Target, an ArnR1-like winged helix-turn-helix domain-containing protein from Nitrosocosmicus: MSGTSSFESDEESERKVRSIILAHLYMQKREKQDKVSFQEIEDIVSSMDQSYLKLDLGKLWNNSNLVKITDSNEFTITDEGMAEEEKRIKENRIID

Starting minibinder, 82 residues: SREEVEEILAELKAEDPEAYELALKARDEVRASPKAAEAKKVLSGYLKKGKANVPKYSDYVAGDFLVLIMYLFREVKEAENA

Computed backbone of the complex, before any changes:
């Protein structure tokens, strides 16, 4: 029998942080607020472990073209990111 | 904060010397810039340089670099508004 701790796994925590960030940028784009400051990103994940923020922004920026940074150093969701979040919403809400 | 910038630089130095060198140059050039507008352009330039190298960086390195640039940008904005 596995002796796993009651802690949320690092991978699960990372997915939650990325999911929250992508969902927030998606909603802001829909509300015609397509540029989101780093402070606002920090605020929406402020109850979570900040060490995951750096890694998860790295993953969003590095691996997937879902998020980009503007010339004013603000975050925005790409068209690919919008499509990906819509796909995730369908898939996640089926399990609800 | 300035402490957080130095912490990320220390992490980058251990993780990826090339990313560290780029980040160090970004910090030094931003802090040497006489005007906020110039500092902001410097930061945007280093963000583009970092993005060009991202395919060969781990997610940890990419995240550290990105967040370092964001902290430097905050530093510039705070100085501008002081």
């Amino acid at each position: 029998m596995s002796g796993t701790s009651s802690f949320e796994s690092d991978e699960e925590s990372e997915r939650k942080v990325r999911s929250i960030i992508l969902a927030h940028l998606y909603m802001q784009k829909r509300e015609k607020q397509d540029k989101v400051s780093f402070q606002e990103i920090e605020d929406i994940v402020s109850s979570m472990d900040q060490s995951y923020l750096k890694l998860d922004l790295g993953k969003l920026w590095n691996n997937s073209n879902l998020v980009k940074i503007t010339d004013s150093n603000e975050f925005t969701i790409t068209d690919e990111g919008m499509a990906e979040e819509e796909k995730r919403i369908k898939e996640n809400r089926i399990i609800d | 904060s300035r402490e957080e910038v130095e912490e990320i630089l220390a992490e980058l130095k251990a993780e990826d010397p090339e990313a560290y060198e780029l980040a160090l140059k970004a910090r030094d050039e931003v802090r040497a810039s006489p005007k906020a507008a110039e500092a902001k352009k410097v930061l945007s330039g280093y963000l583009k340089k970092g993005k060009a190298n991202v395919p060969k960086y781990s997610d940890y390195v990419a995240g550290d670099f990105l967040v370092l640039i964001m902290y430097l940008f905050r530093e510039v904005k705070e100085a501008e508004n002081a």

The binder meets the target mainly through its third and fourth helices. The target offers a hydrophobic patch of Phe38, Leu57, Trp61, Ile69 and Phe75, bordered by polar residues including Gln39, Glu42, Lys54, Asn62, Asp71 and Asn73. Every structure and outcome here is a computer prediction, plausible perhaps, but never measured.

Each step mutates the parent, the best binder so far, and mutations carry forward only where stated. Mutated residues belong to the binder, and the partners they touch belong to the target.

What does P55A+L66A do, given that Pro55 grazes target Asn62 and Leu66 rests against Leu57, Trp61, Ile69 and Phe75? Predicted binding is far weaker, and no reliable pose emerges. Alanine probably leaves a hollow over the hydrophobic patch, although losing the proline may also matter.

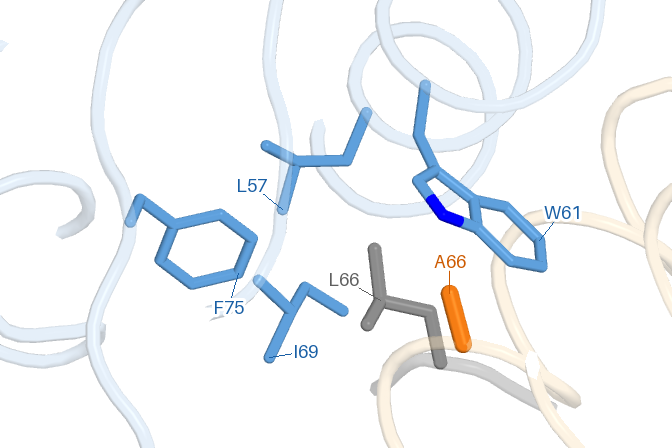
L66A beside target Leu57, Trp61, Ile69 and Phe75, with the old side chain gray, the new one orange and target residues blue. Here and below, any dashes link polar atoms that lie close in one sampled model; some don't hold up in repeat predictions, and the text doesn't count them.

How does L47R fare, where Leu47 lies against target Trp61 and Ile69? This single mutation is predicted to destabilize the complex severely. The binder has no dependable placement, likely because a long, charged side chain suits these nonpolar neighbors poorly.

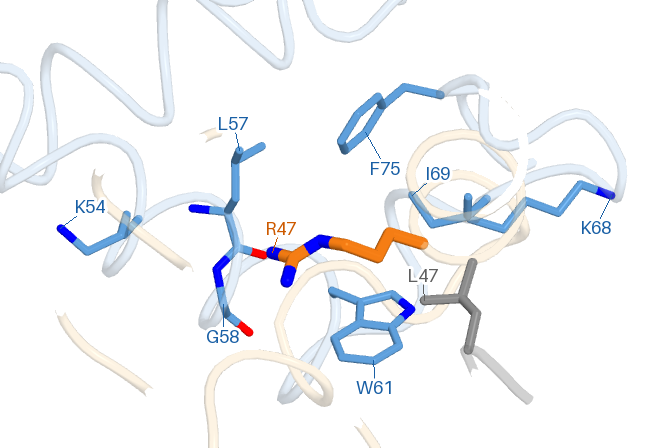
L47R laid onto the parent's pose, near target Leu57, Trp61, Ile69 and Phe75.

What about L47I+F73L, which changes that same leucine along with Phe73, a contact for target Ser72 and Asn73? The pair underperforms badly in silico, and its pose is uncertain. Isoleucine branches closer to the backbone than leucine and may fit poorly, but this step cannot separate the mutations.

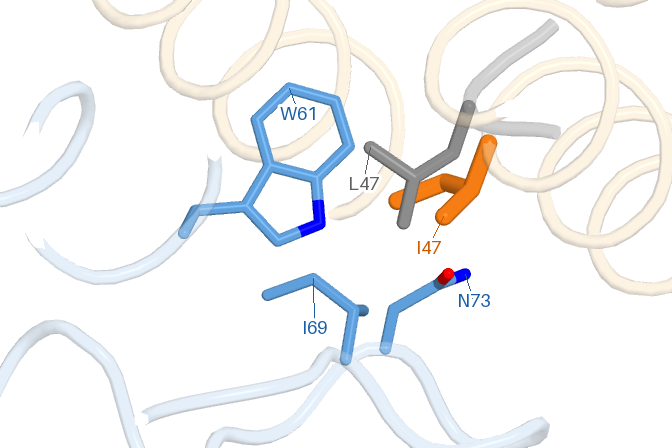
L47I with target Trp61, Ile69 and Asn73.

Binder Ile69 brushes target Asn73, Phe73 contacts Ser72 and Asn73, and Arg74 lies on Phe38 while hydrogen bonding to Gln39 and forming a salt bridge with Glu42. What follows from I69Y+F73D+R74D? The modelled interaction gets much weaker, with no trustworthy pose. One plausible cause is that Asp74 puts a negative charge near target Glu42.

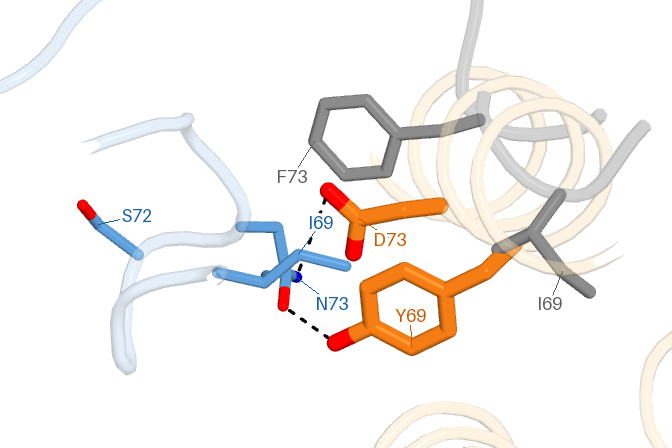
I69Y and F73D with target Ile69, Ser72 and Asn73.

On the first helix, Ile8 leans on target Lys54, so what does I8L bring? Predicted binding is essentially unchanged, and the parent stays. Leucine makes the same contact, suggesting that either shape can cover the lysine's hydrocarbon stem.

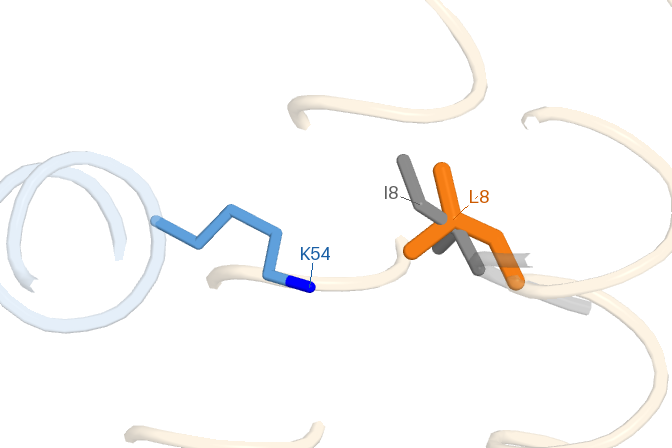
I8L beside target Lys54.

Where does K48E+A62P+R74L lead, when Lys48 forms a salt bridge with target Asp71, Ala62 sits against Asn62, and Arg74 engages Phe38, Gln39 and Glu42? It leads to far weaker predicted binding and no credible pose. Each mutation is suspect: glutamate could repel Asp71, proline could distort the fourth helix, and leucine cannot make arginine's polar bonds.

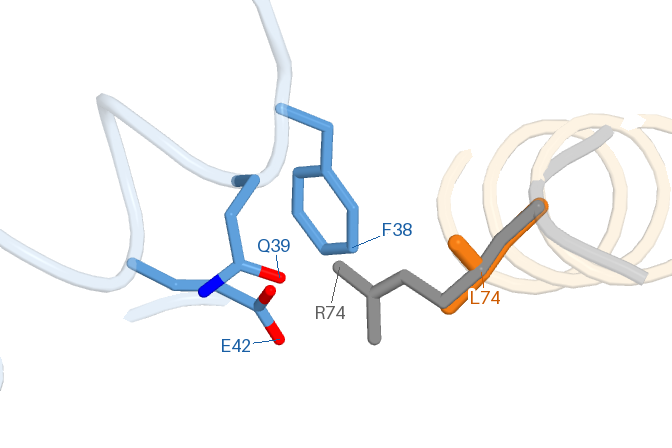
R74L laid onto the parent's pose, with target Phe38, Gln39 and Glu42.

Gly63 only skims target Lys54 and Gly58. What is the effect of G63K? The modelled interaction weakens sharply, and the binder finds no settled position. Glycine probably lets the fourth helix approach the target closely, leaving too little room for lysine.

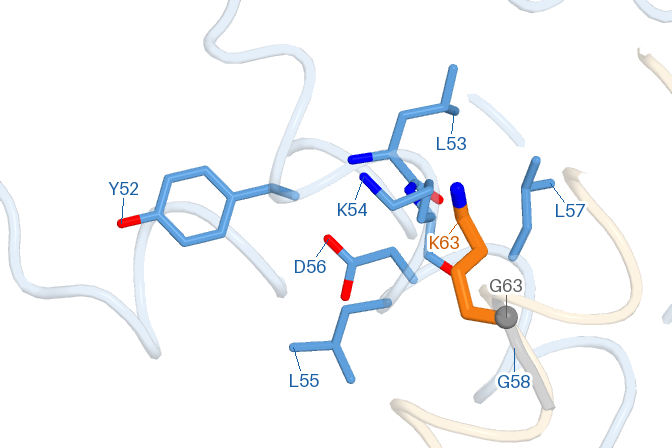
G63K laid onto the parent's pose, beside target residues Tyr52 through Gly58.

How does K48Y+K51R compare, given that Lys48 pairs with target Asp71 and Lys51 lies along Trp61 and hydrogen bonds to its backbone? It underperforms in silico. Arg51 preserves both contacts with Trp61, whereas Tyr48 finds no lasting partner, so the lost salt bridge is the likelier cause.

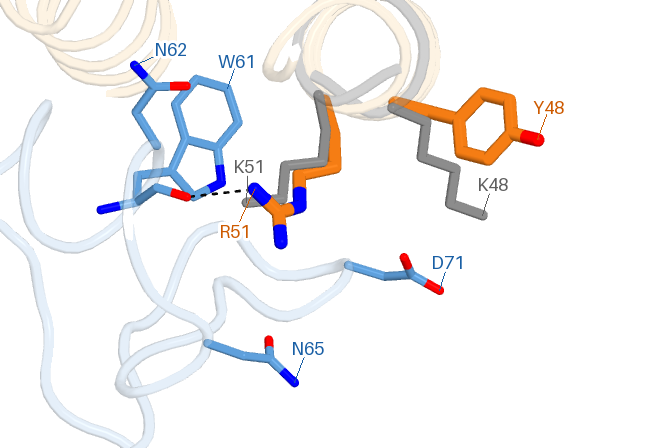
K51R and K48Y with target Trp61, Asn62, Asn65 and Asp71.

Leu43 grazes target Asn73, Ser44 hydrogen bonds to the backbone of Asp71, and Tyr60 rests on Leu55. What comes of L43I+S44H+Y60D? Together they are predicted to destabilize the complex greatly, leaving the pose unresolved. Histidine may crowd the space that serine occupies, and aspartate offers Leu55 little nonpolar surface.

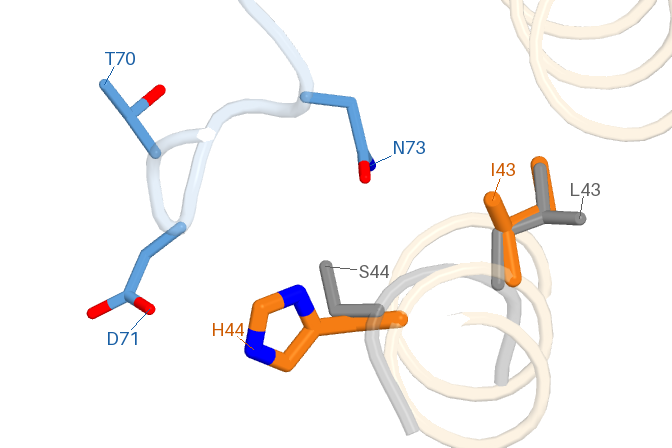
S44H and L43I with target Thr70, Asp71 and Asn73.

What happens with M70V, at a methionine touching target Phe38, Asn73 and Phe75? Predicted binding becomes much weaker, with no convincing arrangement of the chains. Valine is hydrophobic too, but it probably lacks the reach to fill this space and is less comfortable in a helix.

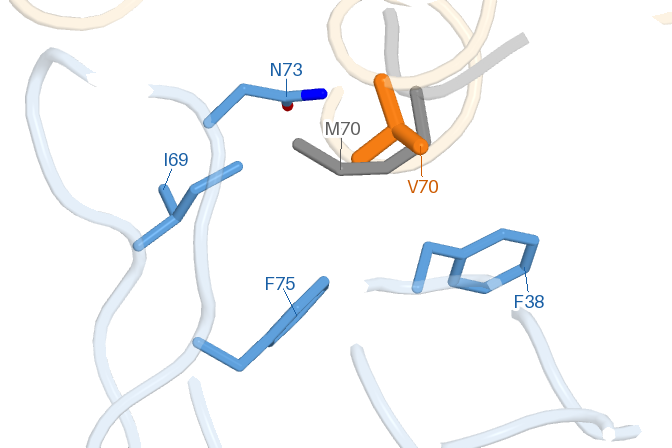
M70V with target Phe38, Ile69, Asn73 and Phe75.

And E11G+R74L, which replaces a glutamate just touching target Lys54 and the arginine facing Phe38, Gln39 and Glu42? The variant underperforms heavily in silico and yields no reliable pose. Every variant lacking Arg74 fares poorly, which suggests that its bonds matter, but it is never changed alone, and glycine could loosen the first helix.

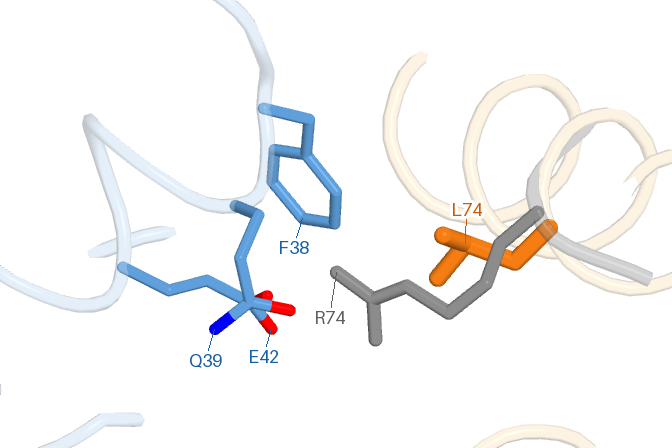
R74L laid onto the parent's pose, facing target Phe38, Gln39 and Glu42.

Val67 sits against target Phe38 and Lys54, with binder Glu11 at the edge of that lysine. What does E11Q+V67F do? The modelled interaction gets far weaker, and the placement is uncertain. A phenyl ring may be too bulky for valine's space, though the loss of Glu11's charge could contribute.

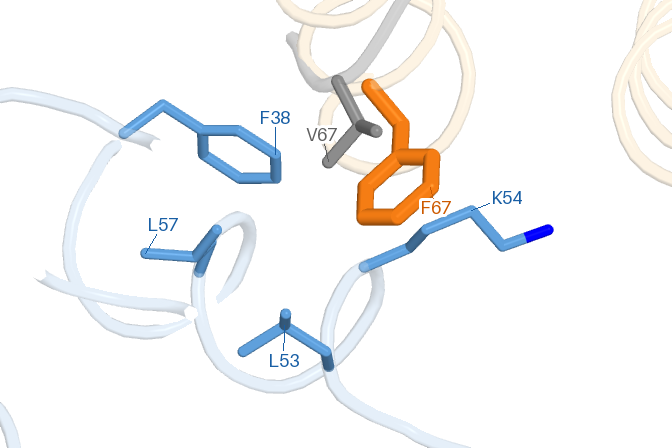
V67F with target Phe38, Leu53, Lys54 and Leu57.

How does V54S fare, where binder Val54 nestles against target Trp61 and Asn62? It is predicted to stabilize the complex, and this variant becomes the parent. Ser54 stays against Asn62 and now hydrogen bonds to it through both backbone and side chain. A small polar residue apparently suits the asparagine better than valine does.

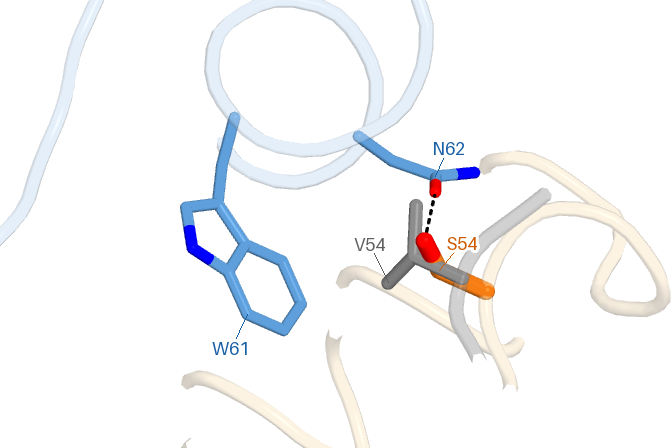
V54S with target Trp61 and Asn62.

In this parent, Glu11 forms a salt bridge with target Lys54, and Tyr71 contacts Phe38. What results from E11L+Y71F? Predicted binding is much weaker, and no dependable pose remains. Leucine cannot form the salt bridge and phenylalanine lacks tyrosine's hydroxyl, but the contacts do not establish which loss matters.

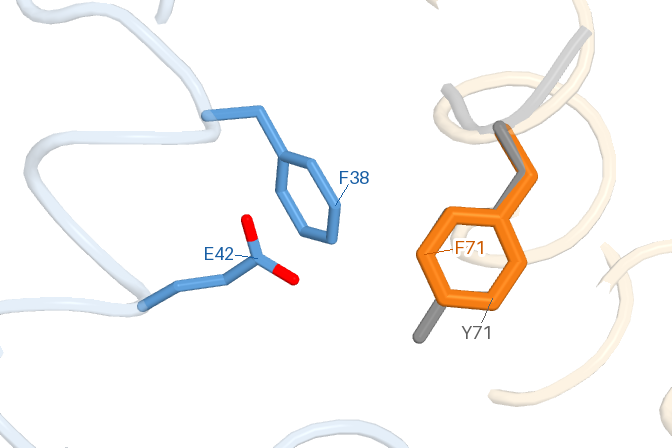
Y71F laid onto the parent's pose, with target Phe38 and Glu42.

What about K51Q+F73H, with Lys51 resting on target Trp61 and bonding to its backbone, and Phe73 against Asn73? The pair is predicted to destabilize the complex strongly, and its pose is unclear. Glutamine may be too short to replace lysine along the tryptophan, while histidine makes the other contact more polar.

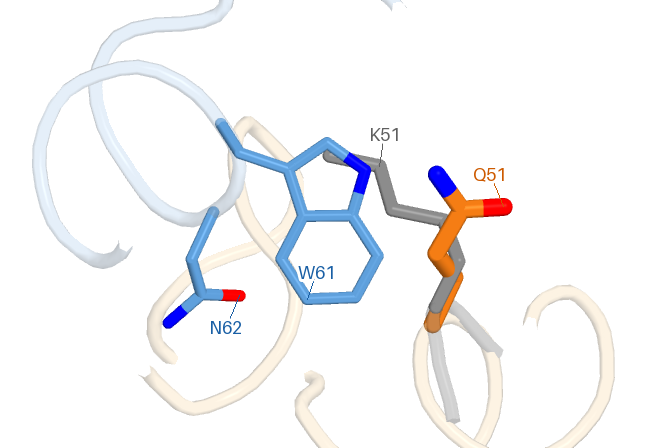
K51Q laid onto the parent's pose, with target Trp61 and Asn62.

Ser33 lies in a binder loop without a regular target partner, and Asp64 touches target Lys54. Where does S33L+D64E lead? It outperforms the parent by a wide margin in silico, and both mutations carry forward. Leu33 still has no partner, and Glu64 still touches Lys54. Elsewhere, binder Asp59 gains contact with target Gly58, and Glu11 loses its salt bridge. These contacts do not readily explain the gain, although glutamate's greater reach and preference for helices might help.

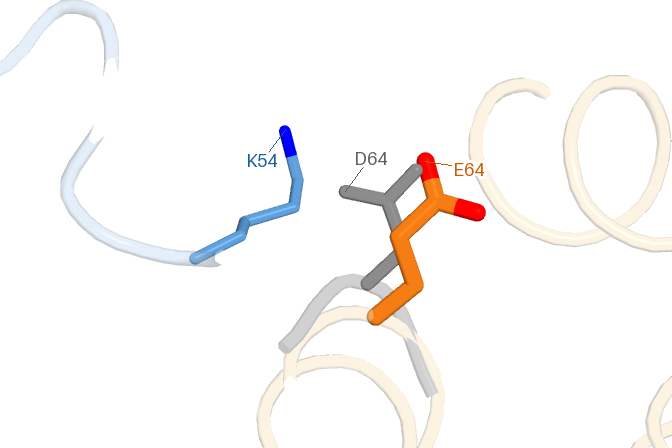
D64E beside target Lys54.

What follows from K40N+K51L+S54T, given the backbone hydrogen bond from Lys40 to target Asn73, Lys51's hold on Trp61, and Ser54's bonds to Asn62? The modelled interaction gets weaker. Asn40 has no stable contact, and Leu51 and Thr54 keep touching the target but lose their hydrogen bonds. Among other shifts, binder Glu11 regains its salt bridge while Lys48 loses its own. The missing polar bonds probably account for the decline together.

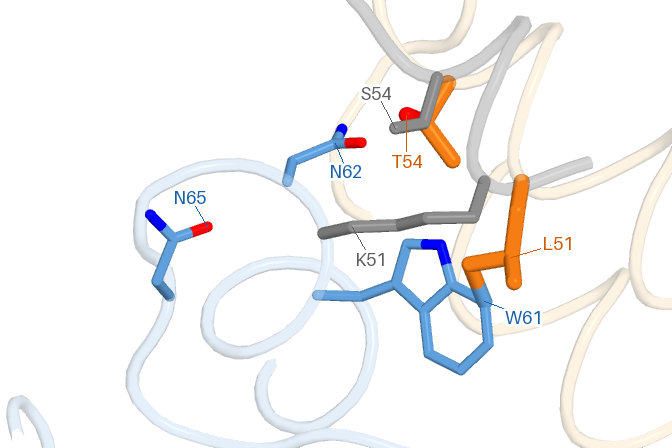
S54T and K51L with target Trp61, Asn62 and Asn65.

Ile8 leans on target Lys54, Lys40's backbone bonds to Asn73, and Ser44 now only brushes Asp71 and Asn73. How does I8V+K40M+S44Y compare? Predicted binding is far weaker. Val8 scarcely reaches Lys54, Met40 lies on Asp71, and Tyr44 grazes Ile69, Thr70 and Asp71. The binder shifts, breaking the links from Lys48 to target Asp71, Tyr57 to Asn62, and Arg74 to Phe38. Tyrosine's bulk may be what displaces it.

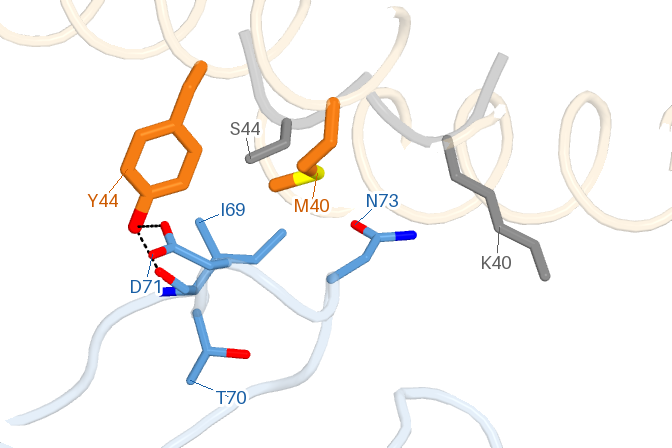
S44Y and K40M with target Ile69, Thr70, Asp71 and Asn73.

What does K25E+Y60K+F73L do, where Lys25 has no regular target partner, Tyr60 rests on target Leu55, and Phe73 touches Asn73? The modelled interaction gets stronger, and all three mutations are kept. Glu25 also lacks a partner, Lys60 and Leu73 preserve the old contacts, and binder Met70 loses touch with Asn73. No new contact explains the improvement. F73L is evidently tolerated here, which casts suspicion on L47I in their earlier pairing.

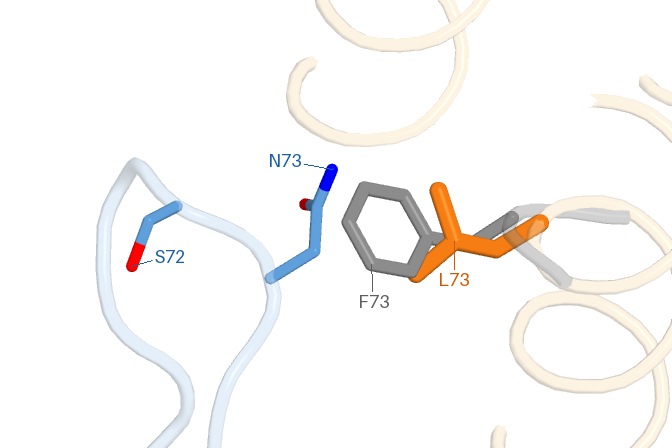
F73L with target Ser72 and Asn73.

That variant is the best overall, combining K25E+S33L+V54S+Y60K+D64E+F73L. It has a confidently modelled interface and far stronger predicted binding than the starting design.

Its sequence is: SREEVEEILAELKAEDPEAYELALEARDEVRALPKAAEAKKVLSGYLKKGKANSPKYSDKVAGEFLVLIMYLLREVKEAENA

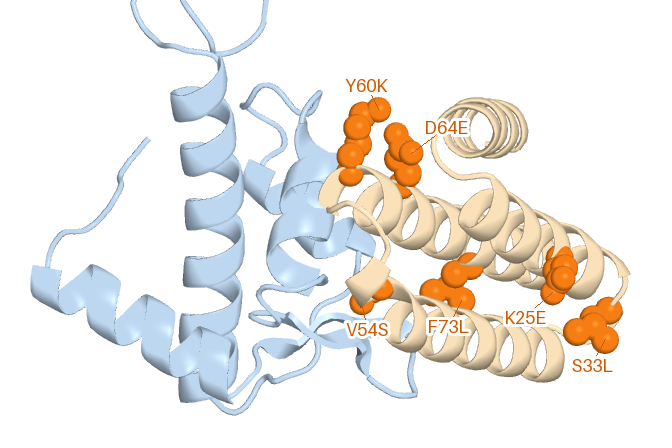
The whole final complex, with the target pale blue, the binder pale orange and side chains that differ from the start shown as orange spheres.

What, then, does this target want from a binder? The predictions favor closely fitted hydrophobic residues over its Phe38, Trp61, Ile69 and Phe75, supplied chiefly by binder Leu66, Val67, Met70 and Tyr71, with Leu47 alongside and a tiny Gly63 nearby. Around that patch they favor matched polar partners: binder Ser54 and Asp59 for target Asn62, Lys48 for Asp71, Lys51 for Trp61, and Arg74 for Gln39 and Glu42. Binder positions 8, 60 and 73 allow some variety, apparently provided that enough hydrocarbon remains for contact, and the best design has glutamate at 64 beside target Lys54.

The predictions disfavor arginine at binder position 47, lysine at 63 and a short side chain at 70, each tested alone. Less certainly, because the evidence comes from combined mutations, they argue against shrinking Leu66, adding bulk at 44 or 67, and removing the positive charges at 48, 51 and 74.